Scientist: A tyrosine on one of the target's helices marks this site, with hydrophobic and positively charged side chains nearby. The target is a bacterial PilT protein-like protein, and the binder is a 92-residue minibinder.

The target sequence: MSQILLDTNSYSFFIKGDRSVTKEIYNSEFVYLSIISVGELYAGFQRGSKFSENVGILVRFLGKERMGVLKISIETAKIYGRITNELYKKGTPIPTNDVWIAAQAIETASVLVTHDSHFLEIPKLKIWKRALRLTFV

The starting binder: MSKRPGKELVRLFFLLEDEGLGTPKRRDKNGNLVEISSKNKEEEIEKFEKVAEKAKEEFIEKLKEEGREEDIEELKERMREFLEEFIEDIRQ

Predicted starting complex, target first:
């Protein structure tokens, strides 16, 4: 059973026709967005000129049978707290929203689809194309 | 102003998803795992091509209605690339 969690930017890459993200979505049995990412997308849609179009696309995406939104639970919060403490001790801060997304990926045993290398700082997180993310900026 | 046909590829993806093309297993309306009905890769490719061709005709008509005829050749090229990549994946 393959299941992936898209971070916010990876959803945006999909919408722009990025072939590698699109193929990963096509070949996965279940595809999730975090409710945190949905919030970030809505905030970004408010700043653009195509709000209704962008909302319509997101609603259609989430309406597919194998797509879904992950909600925050008490278990998510426990994992979030552990990750935040580990990052604090290492001196490697990561944006709060990204830590929530990572916590959900760990909680659900999903592979995180991301292009951001800062997720490599989070232990036990499965990352799509991990070897490519080890190449540095 | 040049407009790239990126959202047409997303619409194609949605049409393919509605036809059940993609992963070998998915959940039905009752939440049960169902296998895509055919393991015959050539039947899947024929369905894929039929959906894509119909979508292409639709997208071209829409571009003409929007006065974006200069984008038609780029759309055709991007759809061709998409089809070749995904058909090759199905065959593997």

How do they meet?

Colleague: All structures and binding changes here are computed predictions, not observations. The binder's first helix lies against target F14, I15, I57 and F61, the following loop reaches target R66, and the third helix covers target R19, T22 and that tyrosine, Y26.

Scientist: Does G22W, in the binder's loop, improve, impair or maintain binding?

Colleague: It likely maintains it. Glycine only grazes target Y26, while tryptophan rests against target Y26, E29 and R66. The added surface brings no clear benefit, so the starting design remains the current lead.

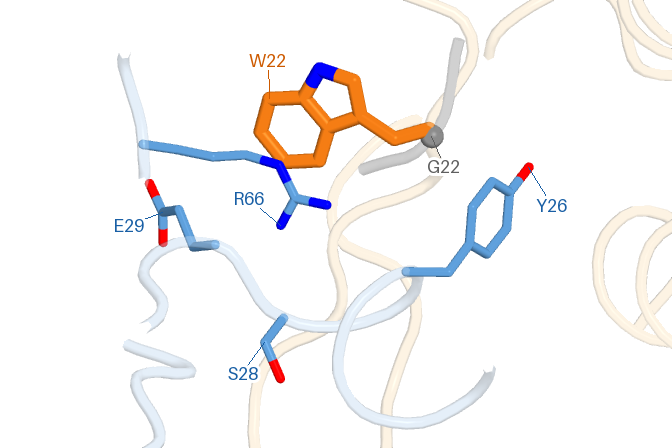
G22W near target Y26, E29 and R66, with the old side chain gray, the new one orange and target residues blue. These views use one predicted model apiece and draw its polar contacts as dashes; the text goes by what most predictions agree on, which may be fewer bonds.

Scientist: With F13L, R27K and D89E together, does binding drop?

Colleague: Yes, it is predicted to drop. In the current lead, binder F13 in the first helix contacts target F14, T22, I25 and Y26, loop residue R27 has no stable partner, and D89 in the third helix forms a salt bridge with target K23. The variant has no reliable pose, so no single swap can be blamed.

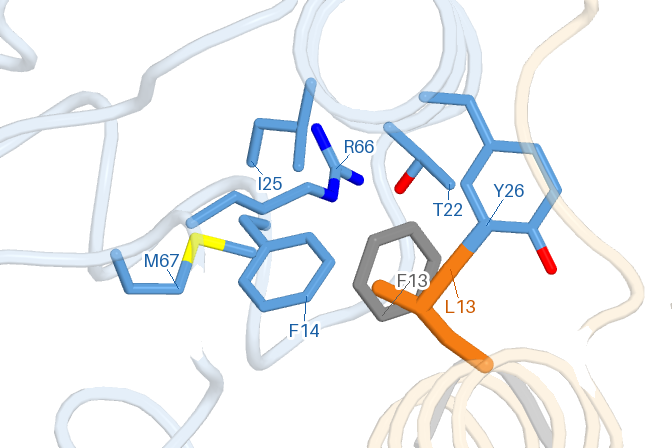
F13L near target F14, T22, I25 and Y26.

Scientist: Are L9W, F13L and E85L likely to strengthen binding?

Colleague: No, they probably weaken it greatly, and again the pose is uncertain. Binder L9 originally brushes target G17, and binder E85 pairs with target R19, which leucine cannot do. Both this design and the previous one shrink binder F13, suggesting its ring matters, though neither isolates it.

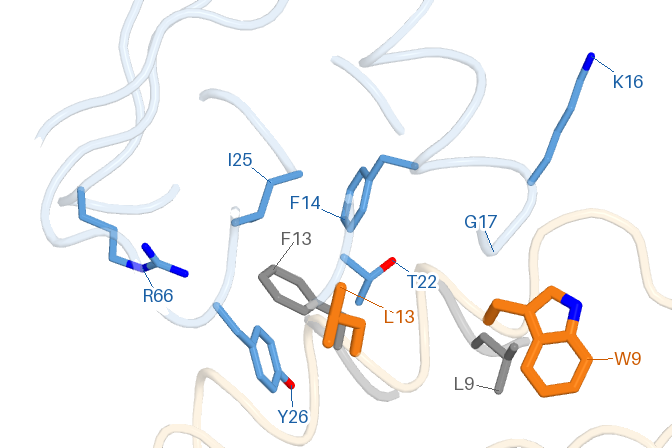
F13L and L9W near target F14, G17, I25 and Y26.

Scientist: Does a design with K7Y and P24I bind more tightly or more loosely?

Colleague: Far more tightly, by prediction, and it becomes the current lead. In the first helix, tyrosine gives up lysine's salt bridge to target E53 but lies against target I15, E53 and I57, keeping a hydrogen bond to target N54. A ring may suit that partly hydrophobic patch. Neither residue at loop position 24 makes a lasting contact here, although binder L21 and R26 gain some. The swaps share the credit.

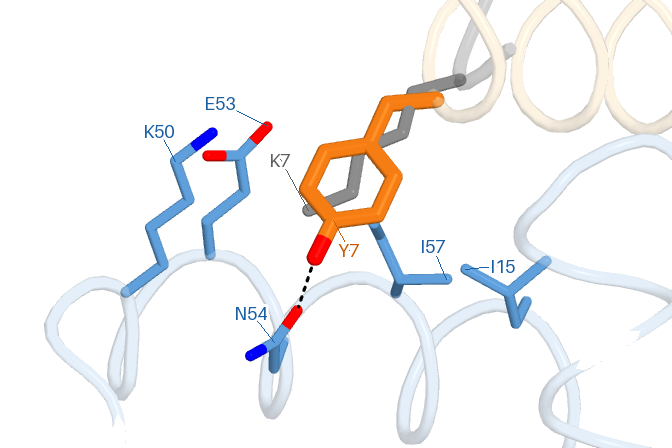
K7Y near target I15, E53, N54 and I57.

Scientist: What is your estimate for D89P?

Colleague: It likely improves binding, and is carried forward. Aspartate contacts target K23 and Y26, whereas proline loses the salt bridge and only skims Y26. Meanwhile the binder's loop gains hydrogen bonds, from G22 to target R66 and from T23 to the backbone of target Y26 and S28. Better seating of the loop may outweigh the lost charge pair.

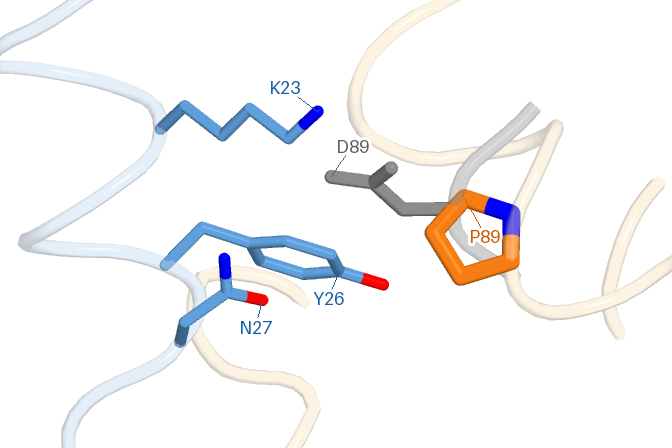
D89P near target K23, Y26 and N27.

Scientist: Does binding fall with L9I?

Colleague: Yes, the predicted fall is steep, so leucine stays. Binder L9 now sits against target G17, which isoleucine hardly reaches, and binder Y7, F13 and E17 each lose a contact. Branching next to the backbone may fit this helix position poorly.

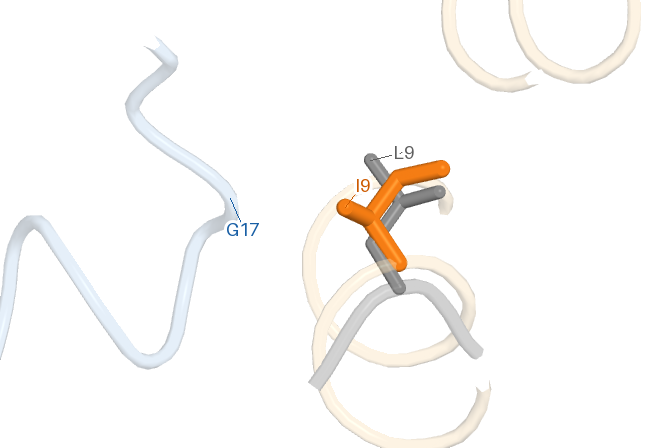
L9I near target G17.

Scientist: Is I24P, restoring the loop's proline, likely to strengthen binding?

Colleague: No, it probably weakens it, and isoleucine is kept. In the current lead, binder I24 touches target Y26 and shares a backbone-to-backbone hydrogen bond with it. Proline keeps the touch but loses the bond, plausibly because it has no amide hydrogen to donate.

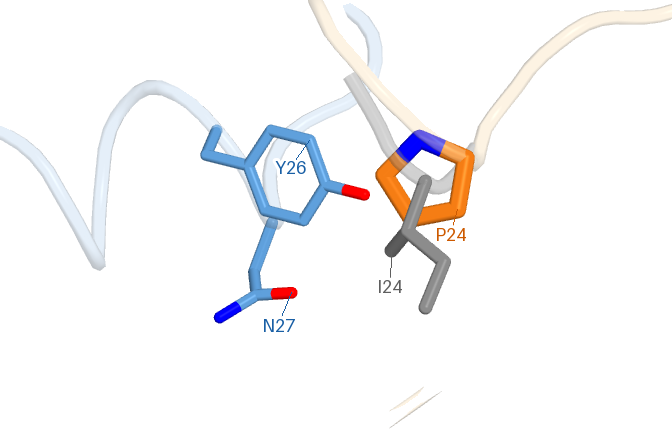
I24P near target Y26 and N27.

Scientist: Do R27H and F82M make binding tighter or looser?

Colleague: Much looser, in the model. Binder R27 now forms a salt bridge with target E29, while the shorter, mostly neutral histidine only brushes target M1, S2 and E29. In the third helix, methionine largely loses phenylalanine's contact with target T22. The pose shifts too, and either swap could be responsible, so neither stays.

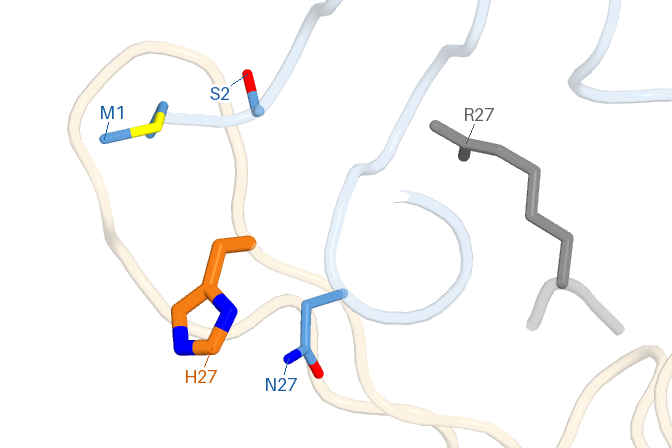
R27H near target M1, S2 and N27, with the old binder laid onto the new pose.

Scientist: How would V10Y with F86L affect binding?

Colleague: They likely impair it severely, and are set aside. At binder position 10, tyrosine adds target I57 to valine's partners, F14 and I15, but binder Y7 loses its hold on target I15, E53 and N54, perhaps through crowding. At position 86, leucine still touches target Y26 but loses the backbone hydrogen bond to it and the contact with target T22. The two effects cannot be separated.

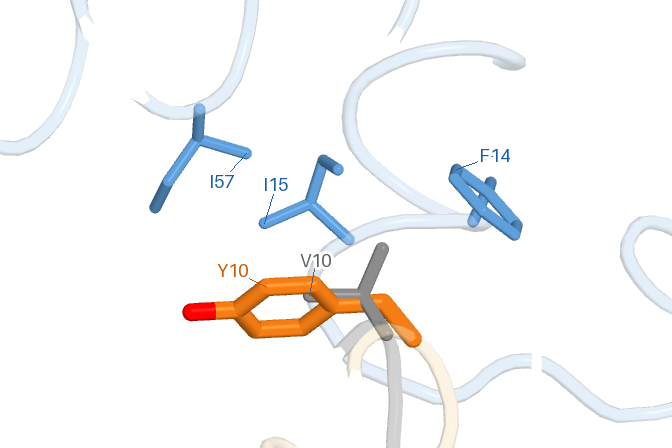
V10Y near target F14, I15 and I57.

Scientist: Does R11I, in the first helix, lower binding?

Colleague: Yes, it is expected to drop sharply, so arginine remains. Binder R11 lies near the like-charged target R60, which isoleucine scarcely touches. Removing that repulsion ought to help, so the local contacts don't explain the result, though the loop does lose hydrogen bonds to target R66 and Y26.

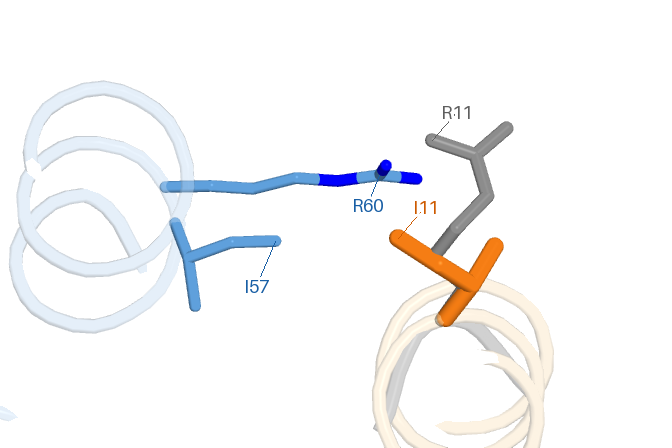
R11I near target I57 and R60.

Scientist: Are L21M and K25M, both in the loop, likely to strengthen binding?

Colleague: No, they probably weaken it badly, and the current lead stands. At position 21, methionine meets target Y26 more fully than leucine does. At 25, however, lysine runs along target N27, S28 and E29, while methionine only grazes Y26. Binder G22 and T23 also lose hydrogen bonds, suggesting the pair unseats the loop.

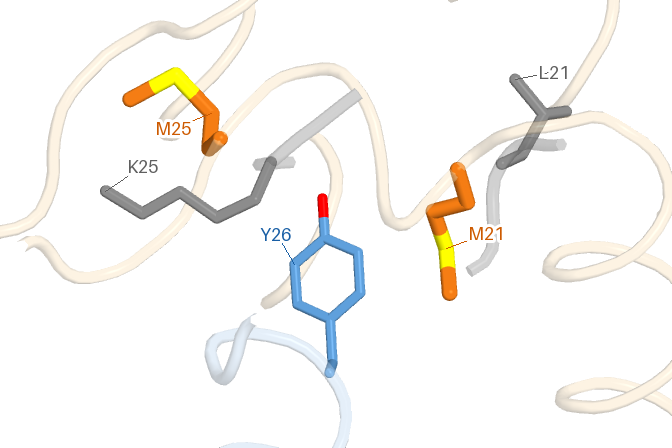
K25M and L21M near target Y26, with the old binder laid onto the new pose.

Scientist: Is binding tighter or looser with G22M?

Colleague: Neither; it is predicted to bind about as well, and glycine stays. Both residues hydrogen-bond to target R66 through their backbone. Together with the tryptophan result, that suggests the side chain here matters little.

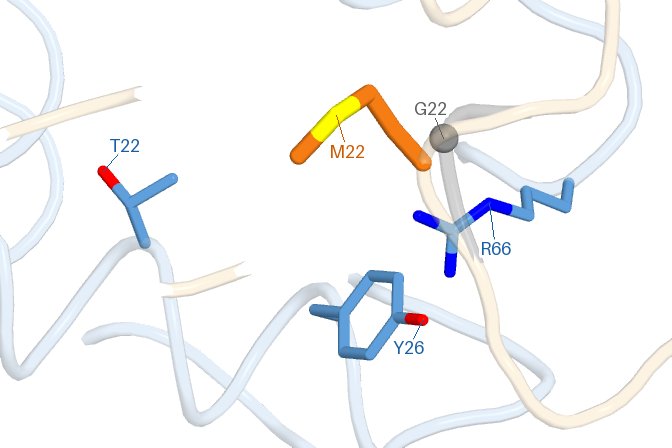
G22M near target T22, Y26 and R66.

Scientist: What do you estimate for E85R, in the third helix?

Colleague: It likely impairs binding heavily, and no dependable pose emerges. Glutamate, which is retained, forms a salt bridge with target R19. Arginine would put like charges together, and the earlier design with leucine here also lacked the acid and fared poorly.

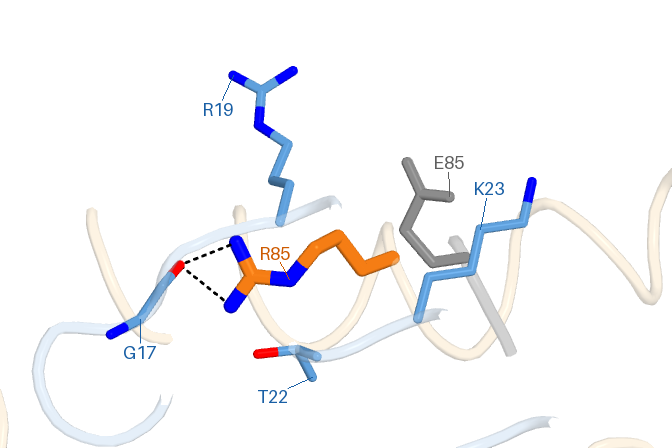
E85R near target R19, T22 and K23.

Scientist: Does binding drop with R27G?

Colleague: Yes, modelled binding drops a long way, so arginine is kept. Glycine loses the salt bridge to target E29, and binder K25 slips off target N27 and S28. This swap comes alone, supporting the idea that the arginine anchors the loop.

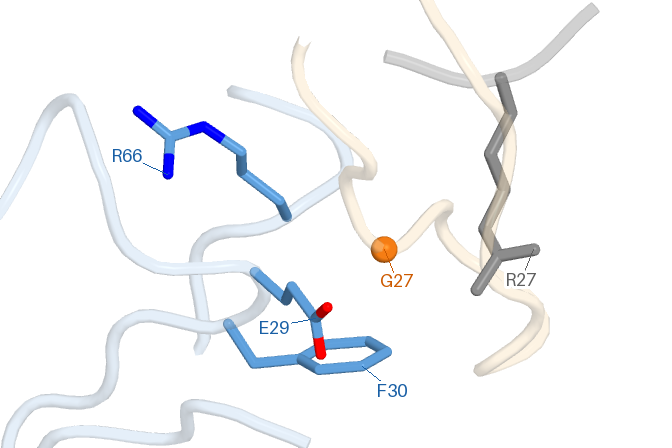
R27G near target E29, F30 and R66, with the old binder laid onto the new pose.

Scientist: Is L21I likely to strengthen binding?

Colleague: No, it probably weakens it greatly, and leucine remains. Both side chains merely brush target Y26, so direct contact explains little. Binder Y7, G22 and T23 each lose a hydrogen bond, hinting that leucine's shape helps position its surroundings.

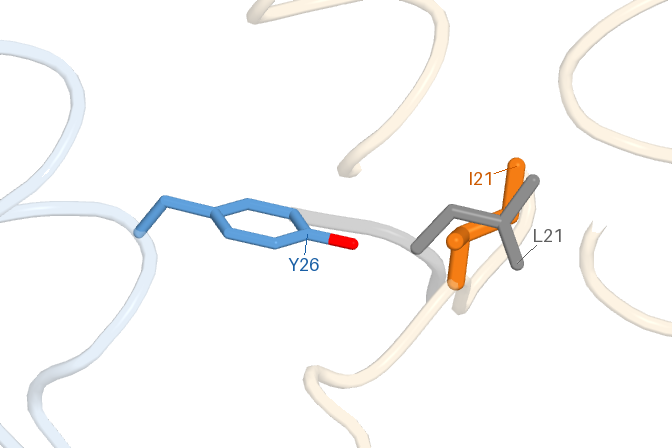
L21I near target Y26.

Scientist: With F48Y, E81Q and F82Q, is binding tighter or looser?

Colleague: Tighter, as computed, making this the current lead. In the second helix, binder F48 hardly meets target Y26, whereas tyrosine packs against it and adds a hydrogen bond. Binder Q81 replaces a salt bridge to target R19 with a hydrogen bond and packing, while Q82 mostly lets go of target T22. Binder D18 gains a salt bridge to target R60, and Y7 loses target I15 and N54. No swap can claim the gain alone.

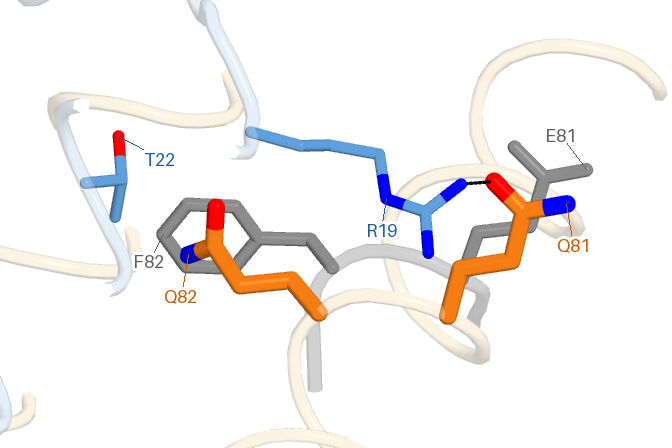
E81Q and F82Q near target R19 and T22.

Scientist: Which design is best overall?

Colleague: That one, carrying K7Y, P24I, F48Y, E81Q, F82Q and D89P. It has a confidently modelled interface and is predicted to bind far better than the start.

Its sequence: MSKRPGYELVRLFFLLEDEGLGTIKRRDKNGNLVEISSKNKEEEIEKYEKVAEKAKEEFIEKLKEEGREEDIEELKERMRQQLEEFIEPIRQ

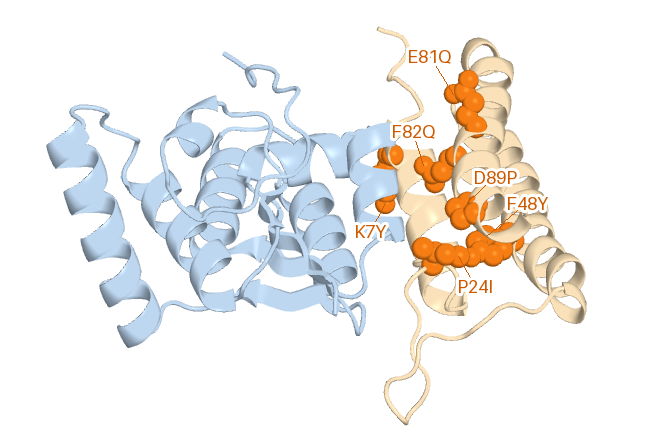
The final complex, with the target pale blue, the binder pale orange and side chains that differ from the start as orange spheres.

Scientist: So what does this target want from a binder?

Colleague: The predictions favor a hydrophobic first helix, with binder Y7, L9, V10, F13 and F14 covering the patch around target F14, I15, I57 and F61. Acids at binder 17, 18 and 85 meet target R66, R60, K64 and R19, while arginine at binder 27 pairs with target E29. Target Y26 is best surrounded by binder Y48 and F86, plus backbone hydrogen bonding from a non-proline residue at 24. Binder G22, T23 and K25 hold the loop alongside, and position 22 tolerates bulk.

The predictions argue against isoleucine at binder 9, 11 or 21, a positive charge at 85, and losing the arginine at 27. They also discourage trading the loop's hydrogen bonds for extra side-chain contact.